# An antibody Fv against ribonuclease VapC

An arginine projects from a helix of the bacterial ribonuclease VapC, with acidic residues to either side of it. It lay within the site for the antibody Fv examined here, which was varied in rounds of one or two swaps, each made on the incumbent, the best design up to that point. All structures and effects on binding were computed rather than measured, and reflect how a structure prediction model judged the interface.

Target sequence: MAAIYLDSSAIVKLAVREPESDALRRYLRTRRPRVSSALARTEVMRALLHQGEPARKAGRRVLANLDLLRVDNRVLDLAGGLLPFELRTLDAIHLATAQRLGVDLGRLCTYDERMRDAAEALGLVVIAPC

Starting design: VH: QVQLQESGPGLVKPSETLSLTCTVSGFSPGIQLVHWVRQAPGKGLEWLGVINTKGTTQYNTPFTSRLTISVDTSKNQFSLKLSSVTAADTAVYYCARIHPGPLLHWGQGTLVTVSS VL: EIVLTQSPDFQSVTPKEKVTITCRASQSIDDNLHWYQQKPDQSPKLLIKHAKKLLSGIPSRFSGSGSGTDFTLTINSLEAEDAATYYCQQSYSKPWTFGQGTKLEIK

Binder residues are marked HC (heavy chain) or LC (light chain), and unmarked residues belong to the target. Numbering runs sequentially along each chain and follows no antibody scheme.

In the starting model, that arginine, R116, formed a salt bridge with LC D31 and hydrogen bonds with LC N32 and LC H50. Its acidic neighbors on the helix were E113, D117 and E120. The heavy chain reached a loop around L83, while the light chain met strand residues R107, V126 and I127.

## The acidic face of the helix

Round 1 made the swap HC I98->Q in CDR-H3, and the variant ranked higher than the start. Isoleucine had rested against E120, whereas glutamine formed a hydrogen bond to that residue's backbone. An amide can satisfy an exposed backbone group as a hydrocarbon cannot, which probably explained the gain. The variant became the incumbent.

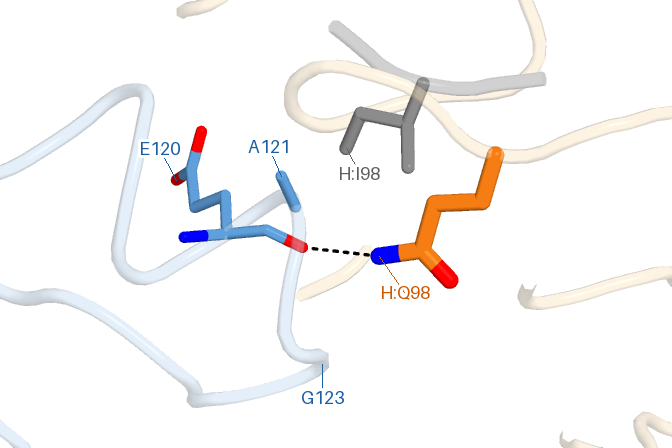
HC I98->Q beside E120, A121 and G123, with the old side chain in gray, the new one in orange and target residues in blue. Throughout, dashed lines are the polar contacts of just the one model drawn; the text follows the consensus of the predictions, so the two can differ.

In round 2, LC K53->H in CDR-L2 was strongly disfavored by the calculation. The lysine had formed a salt bridge with E113, and the variant could not be placed reliably on the target. Histidine is shorter and mostly uncharged at neutral pH, so it presumably could not maintain that pairing.

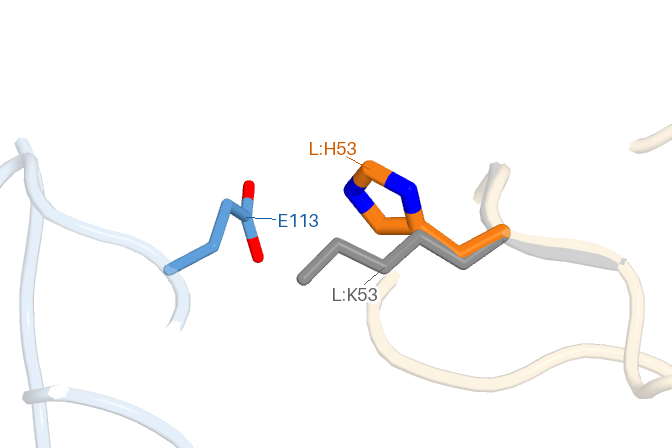
LC K53->H near E113, with the variant laid onto the incumbent's pose.

Round 3 tried LC K53->S, which also ranked far lower. The model gave no dependable binding geometry. Serine is polar but has neither the charge nor the reach of lysine, suggesting that polarity alone was not enough opposite E113. The lysine stayed.

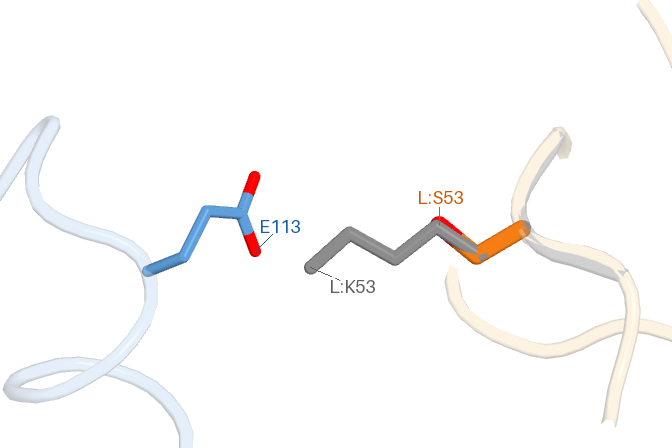
LC K53->S near E113, superimposed on the incumbent's pose.

HC G101->H, the CDR-H3 swap of round 4, underperformed badly in silico and was dropped. The glycine had only grazed E120, yet with histidine the placement of the Fv became uncertain. So slight a contact did not explain the result, although the loop may have needed glycine's small size or backbone freedom.

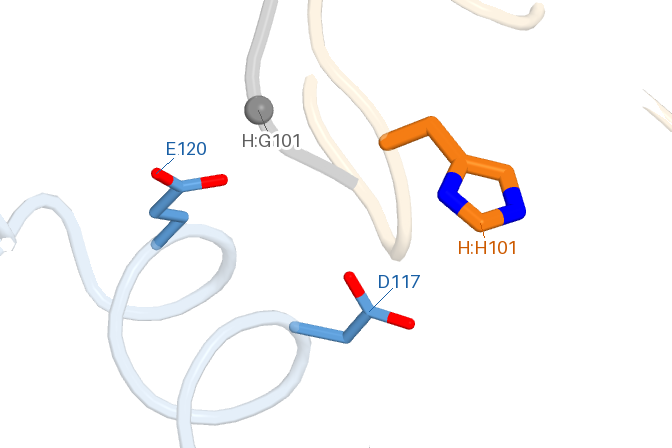
HC G101->H with D117 and E120.

## Around R116

Round 5 combined HC P29->A + LC H50->L and was predicted to diminish binding sharply. In the incumbent, the CDR-H1 proline lay against L83, while the CDR-L2 histidine both pressed against and hydrogen-bonded to R116 and E120. The variant had no trustworthy pose and was set aside. Leucine cannot make those hydrogen bonds and alanine can loosen a loop, but the two effects could not be separated.

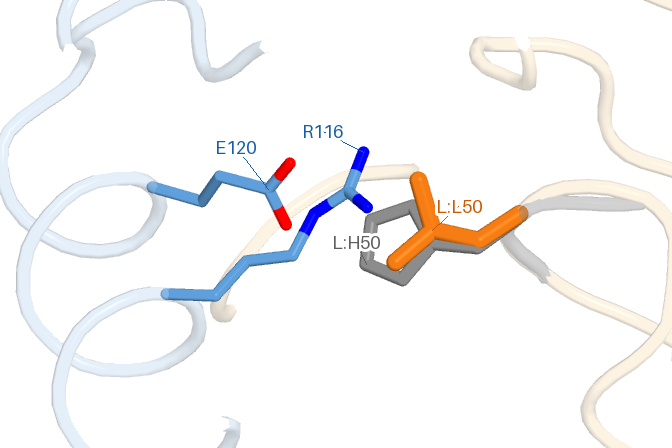
LC H50->L with R116 and E120, overlaid on the incumbent's pose.

With LC N32->V in CDR-L1, the design of round 6 ranked far below the incumbent. Asparagine had linked helix and strand through hydrogen bonds to R116 and the backbone of V126. Valine's branched, nonpolar side chain can form neither, a likely reason that no convincing complex emerged.

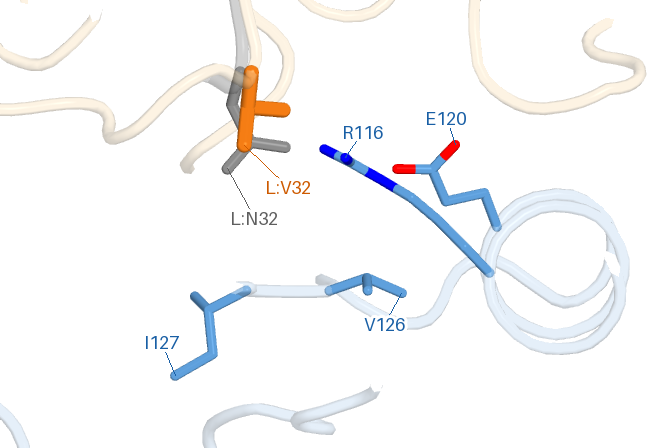
LC N32->V among R116, E120, V126 and I127.

Round 7 introduced LC H50->K, which the calculation heavily disfavored. Histidine's contacts with R116 and E120 gave way to an ill-defined arrangement. Lysine might have suited E120, but it would also have brought a long, positively charged side chain up to R116. The incumbent still differed from the start only by HC I98->Q.

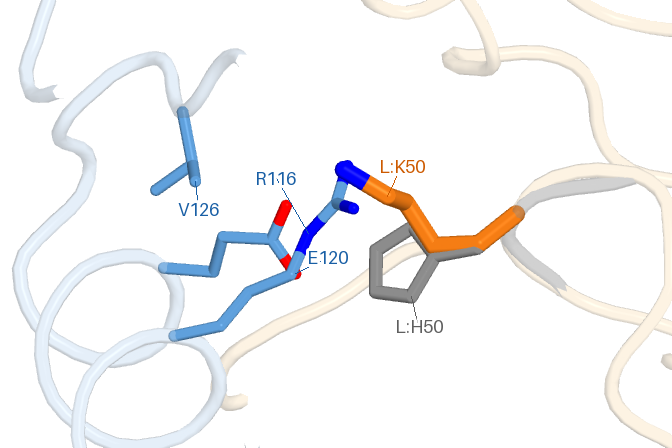
LC H50->K with R116, E120 and V126, laid onto the incumbent's pose.

## The L83 loop and the end of the helix

Round 8 paired HC G30->Q + LC S91->V, in CDR-H1 and CDR-L3 respectively, and outperformed the incumbent in silico. Where glycine had scarcely reached L83, glutamine settled against both L83 and P84. The serine had brushed V125, and the valine made no consistent target contact. Elsewhere, LC K53 now sat near the like charge of R116. The added loop packing was the more visible explanation, but neither swap was tested alone, and both were carried forward.

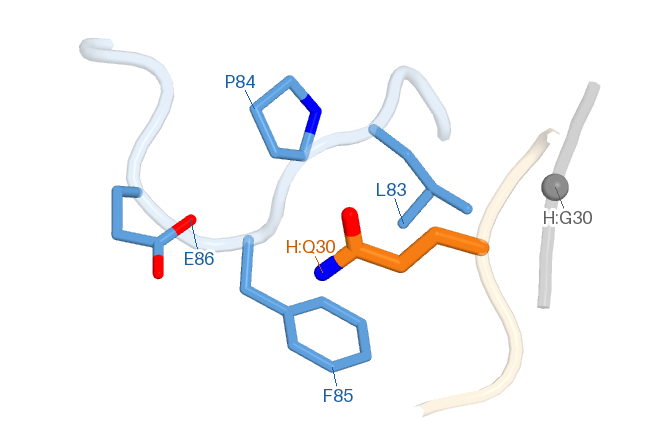
HC G30->Q beside L83, P84, F85 and E86.

In round 9, HC L33->W + LC H50->F ranked far lower and was discarded. The CDR-H1 leucine had been in only glancing contact with E120, A121 and G123, and the variant's position on the target was unresolved. Tryptophan may have been too bulky for the end of the helix, while phenylalanine lacks the ring nitrogens that had bonded to R116 and E120. Either swap, or both, could have been responsible.

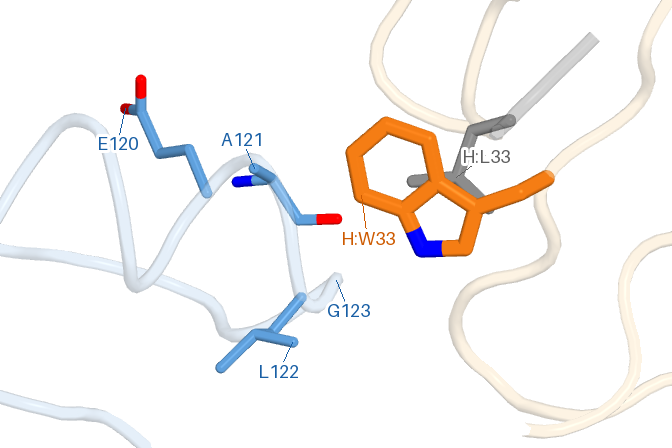
HC L33->W with E120, A121, L122 and G123.

HC P100->D + LC Y92->R followed in round 10, and the pair was predicted to diminish binding greatly. The CDR-H3 proline had rested on D117 and shared a backbone-to-backbone hydrogen bond with A121, while the CDR-L3 tyrosine lay against R107. No reliable contacts could be read from the variant. Each swap placed a charge near a target charge of the same sign, so repulsion was plausible at either position. Neither was kept.

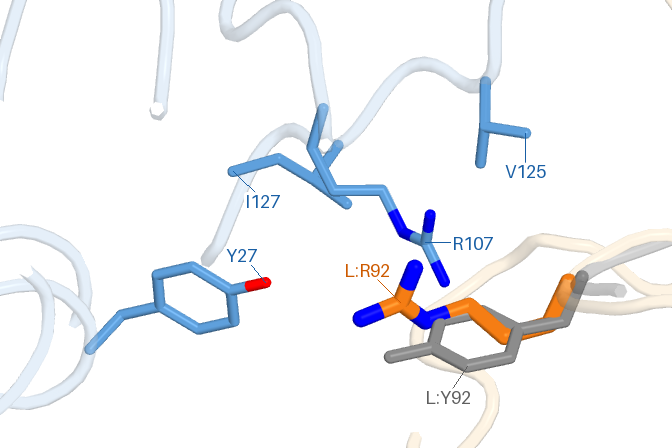
LC Y92->R with Y27, R107, V125 and I127, superimposed on the incumbent's pose.

Round 11 tested HC L33->D alone, and it markedly underperformed in silico. The model could not settle on a pose, an effect that leucine's light contacts with E120, A121 and G123 did not readily explain. A carboxylate may have been repelled by E120, or the leucine may have helped support the antibody's own loops.

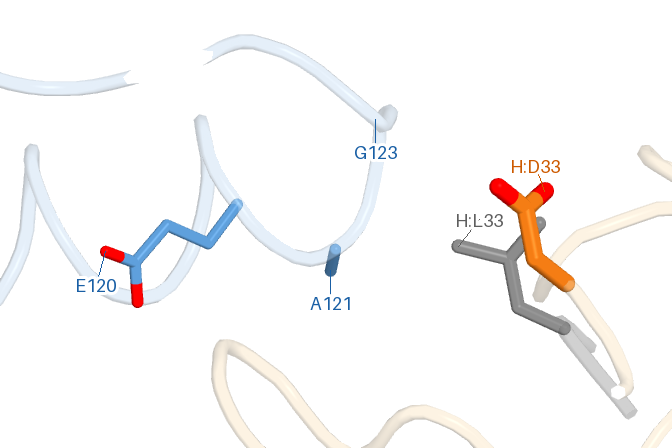
HC L33->D near E120, A121 and G123.

The swap in round 12, LC H50->Y, was strongly disfavored by the calculation. Histidine's bonds to R116 and E120 had no dependable replacement, because the complex was poorly defined. Tyrosine is aromatic and can hydrogen-bond, but its larger ring holds the polar group farther out, probably too far for this space.

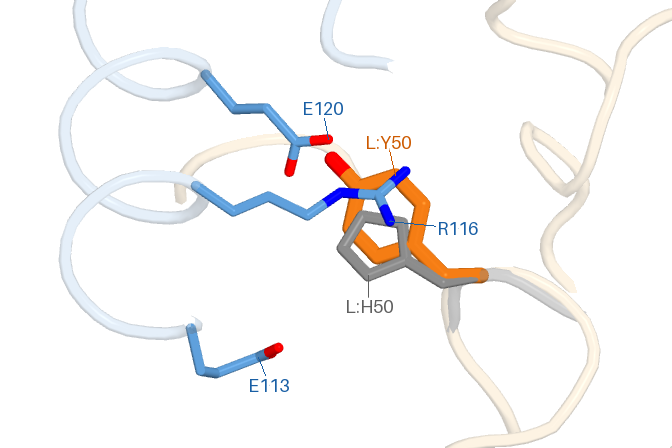
LC H50->Y with E113, R116 and E120, overlaid on the incumbent's pose.

## The surface around I127

Round 13 made the CDR-L1 swap LC D30->F, which was predicted to boost binding substantially. Aspartate had merely skimmed Y27 and I127, whereas phenylalanine packed against both and against P129. These residues present a largely nonpolar surface, which likely suited an aromatic ring much better than a carboxylate that prefers water.

Contacts also appeared elsewhere. LC Y92 now leaned on I127, and HC Q30 both touched F85 and hydrogen-bonded to its backbone, so the modelled effect of one swap extended to the other chain. This variant became the incumbent.

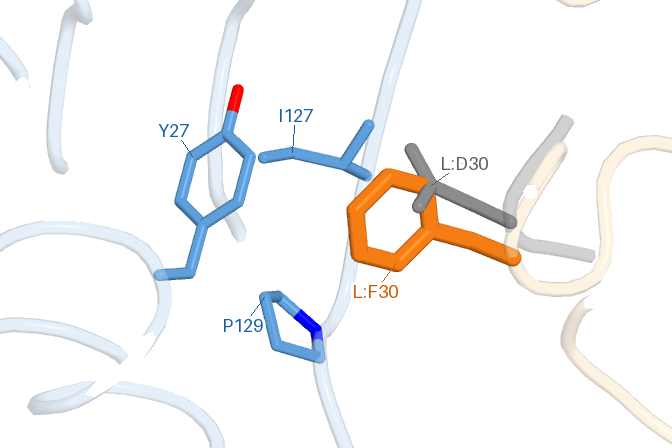
LC D30->F with Y27, I127 and P129.

## The charged residues from E113 to E120

In round 14, LC H50->E ranked far below the new incumbent. Histidine had still been bonding to R116 and E120 and resting against R116, while the glutamate variant yielded no credible pose. An acid might seem a natural partner for arginine, but here it would also have approached D117 and E120, whose repulsion may have prevailed.

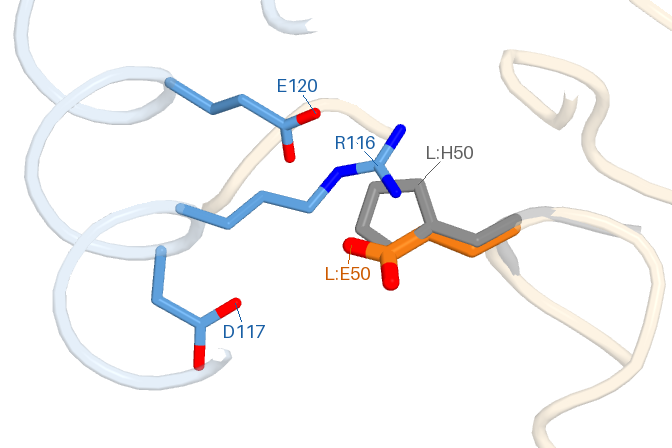
LC H50->E with R116, D117 and E120, laid onto the incumbent's pose.

Round 15 tried LC H50->S, and the variant ranked about level with the incumbent. Serine hardly reached R116, and LC N32 lost its own hydrogen bond to that arginine, so the contacts did not account for the tie. Histidine's bonds were apparently dispensable in this design, suggesting that the other replacements had suffered from the shape or charge they introduced. Serine was tested only with LC F30 present, however, which may have cushioned the loss. The histidine was retained.

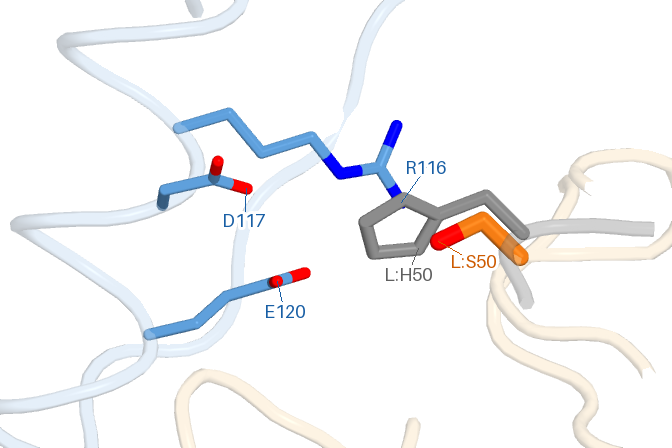
LC H50->S with R116, D117 and E120.

Round 16 joined HC G101->V + LC K53->D, a combination that underperformed severely in silico and was not adopted. The glycine had lain at the fringe of E120, and the lysine had kept its salt bridge to E113 despite the nearby R116. The variant could not be positioned with any certainty. Aspartate would be expected to repel E113 and valine may have crowded CDR-H3. Both readings agreed with the earlier single swaps, though this round isolated neither.

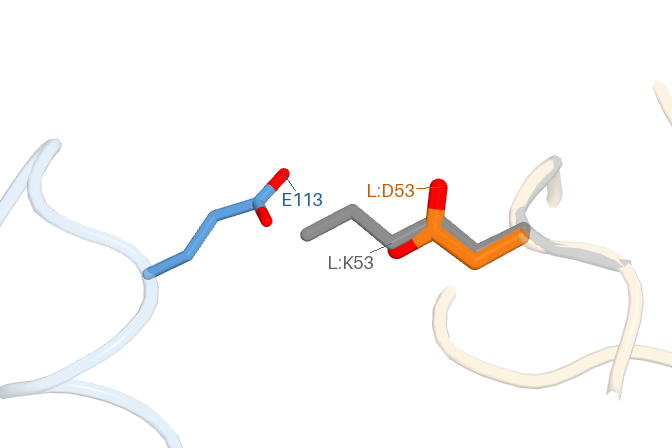
LC K53->D near E113, superimposed on the incumbent's pose.

## The whole interface

The best design was that of round 13, which ranked far higher than the start. It carried HC G30->Q + HC I98->Q + LC D30->F + LC S91->V, and its interface was predicted with confidence.

Final design: VH: QVQLQESGPGLVKPSETLSLTCTVSGFSPQIQLVHWVRQAPGKGLEWLGVINTKGTTQYNTPFTSRLTISVDTSKNQFSLKLSSVTAADTAVYYCARQHPGPLLHWGQGTLVTVSS VL: EIVLTQSPDFQSVTPKEKVTITCRASQSIFDNLHWYQQKPDQSPKLLIKHAKKLLSGIPSRFSGSGSGTDFTLTINSLEAEDAATYYCQQVYSKPWTFGQGTKLEIK

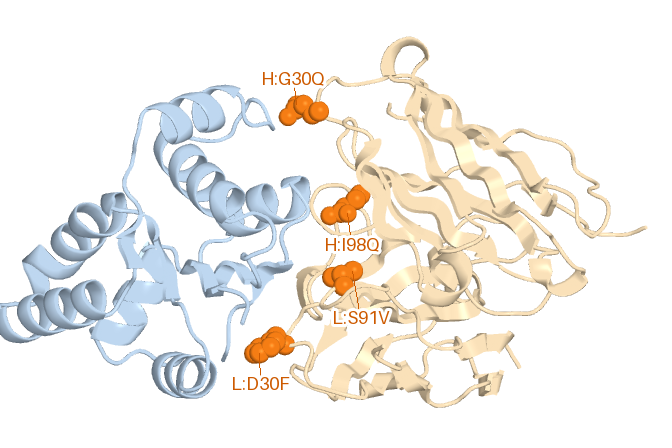
The final complex, with the target in pale blue, the binder in pale orange and the side chains that differ from the start as orange spheres.

Along the helix, the predictions favored a binder that matched charges and satisfied backbone groups. LC K53 and LC K49 supplied long, positive side chains for E113 and D117, while LC D31 paired with R116 and the amide of LC N32 tied that arginine to the V126 backbone. LC position 50 accepted histidine or, in the one design tested, a small serine. In CDR-H3, HC Q98 and HC P100 bonded to the backbone at E120 and A121, with glycine preferred at HC position 101.

On the flanks, the predictions favored packing: an aromatic ring at LC position 30 against Y27, I127 and P129, supported in the model by LC Y92 against R107 and I127, and by HC P29, HC Q30 and HC Q32 along L83 to F85. They disfavored removing the positive charge opposite E113, making LC position 32 nonpolar, placing an acid at HC position 33, enlarging HC G101, and putting a charged or bulkier side chain at LC position 50.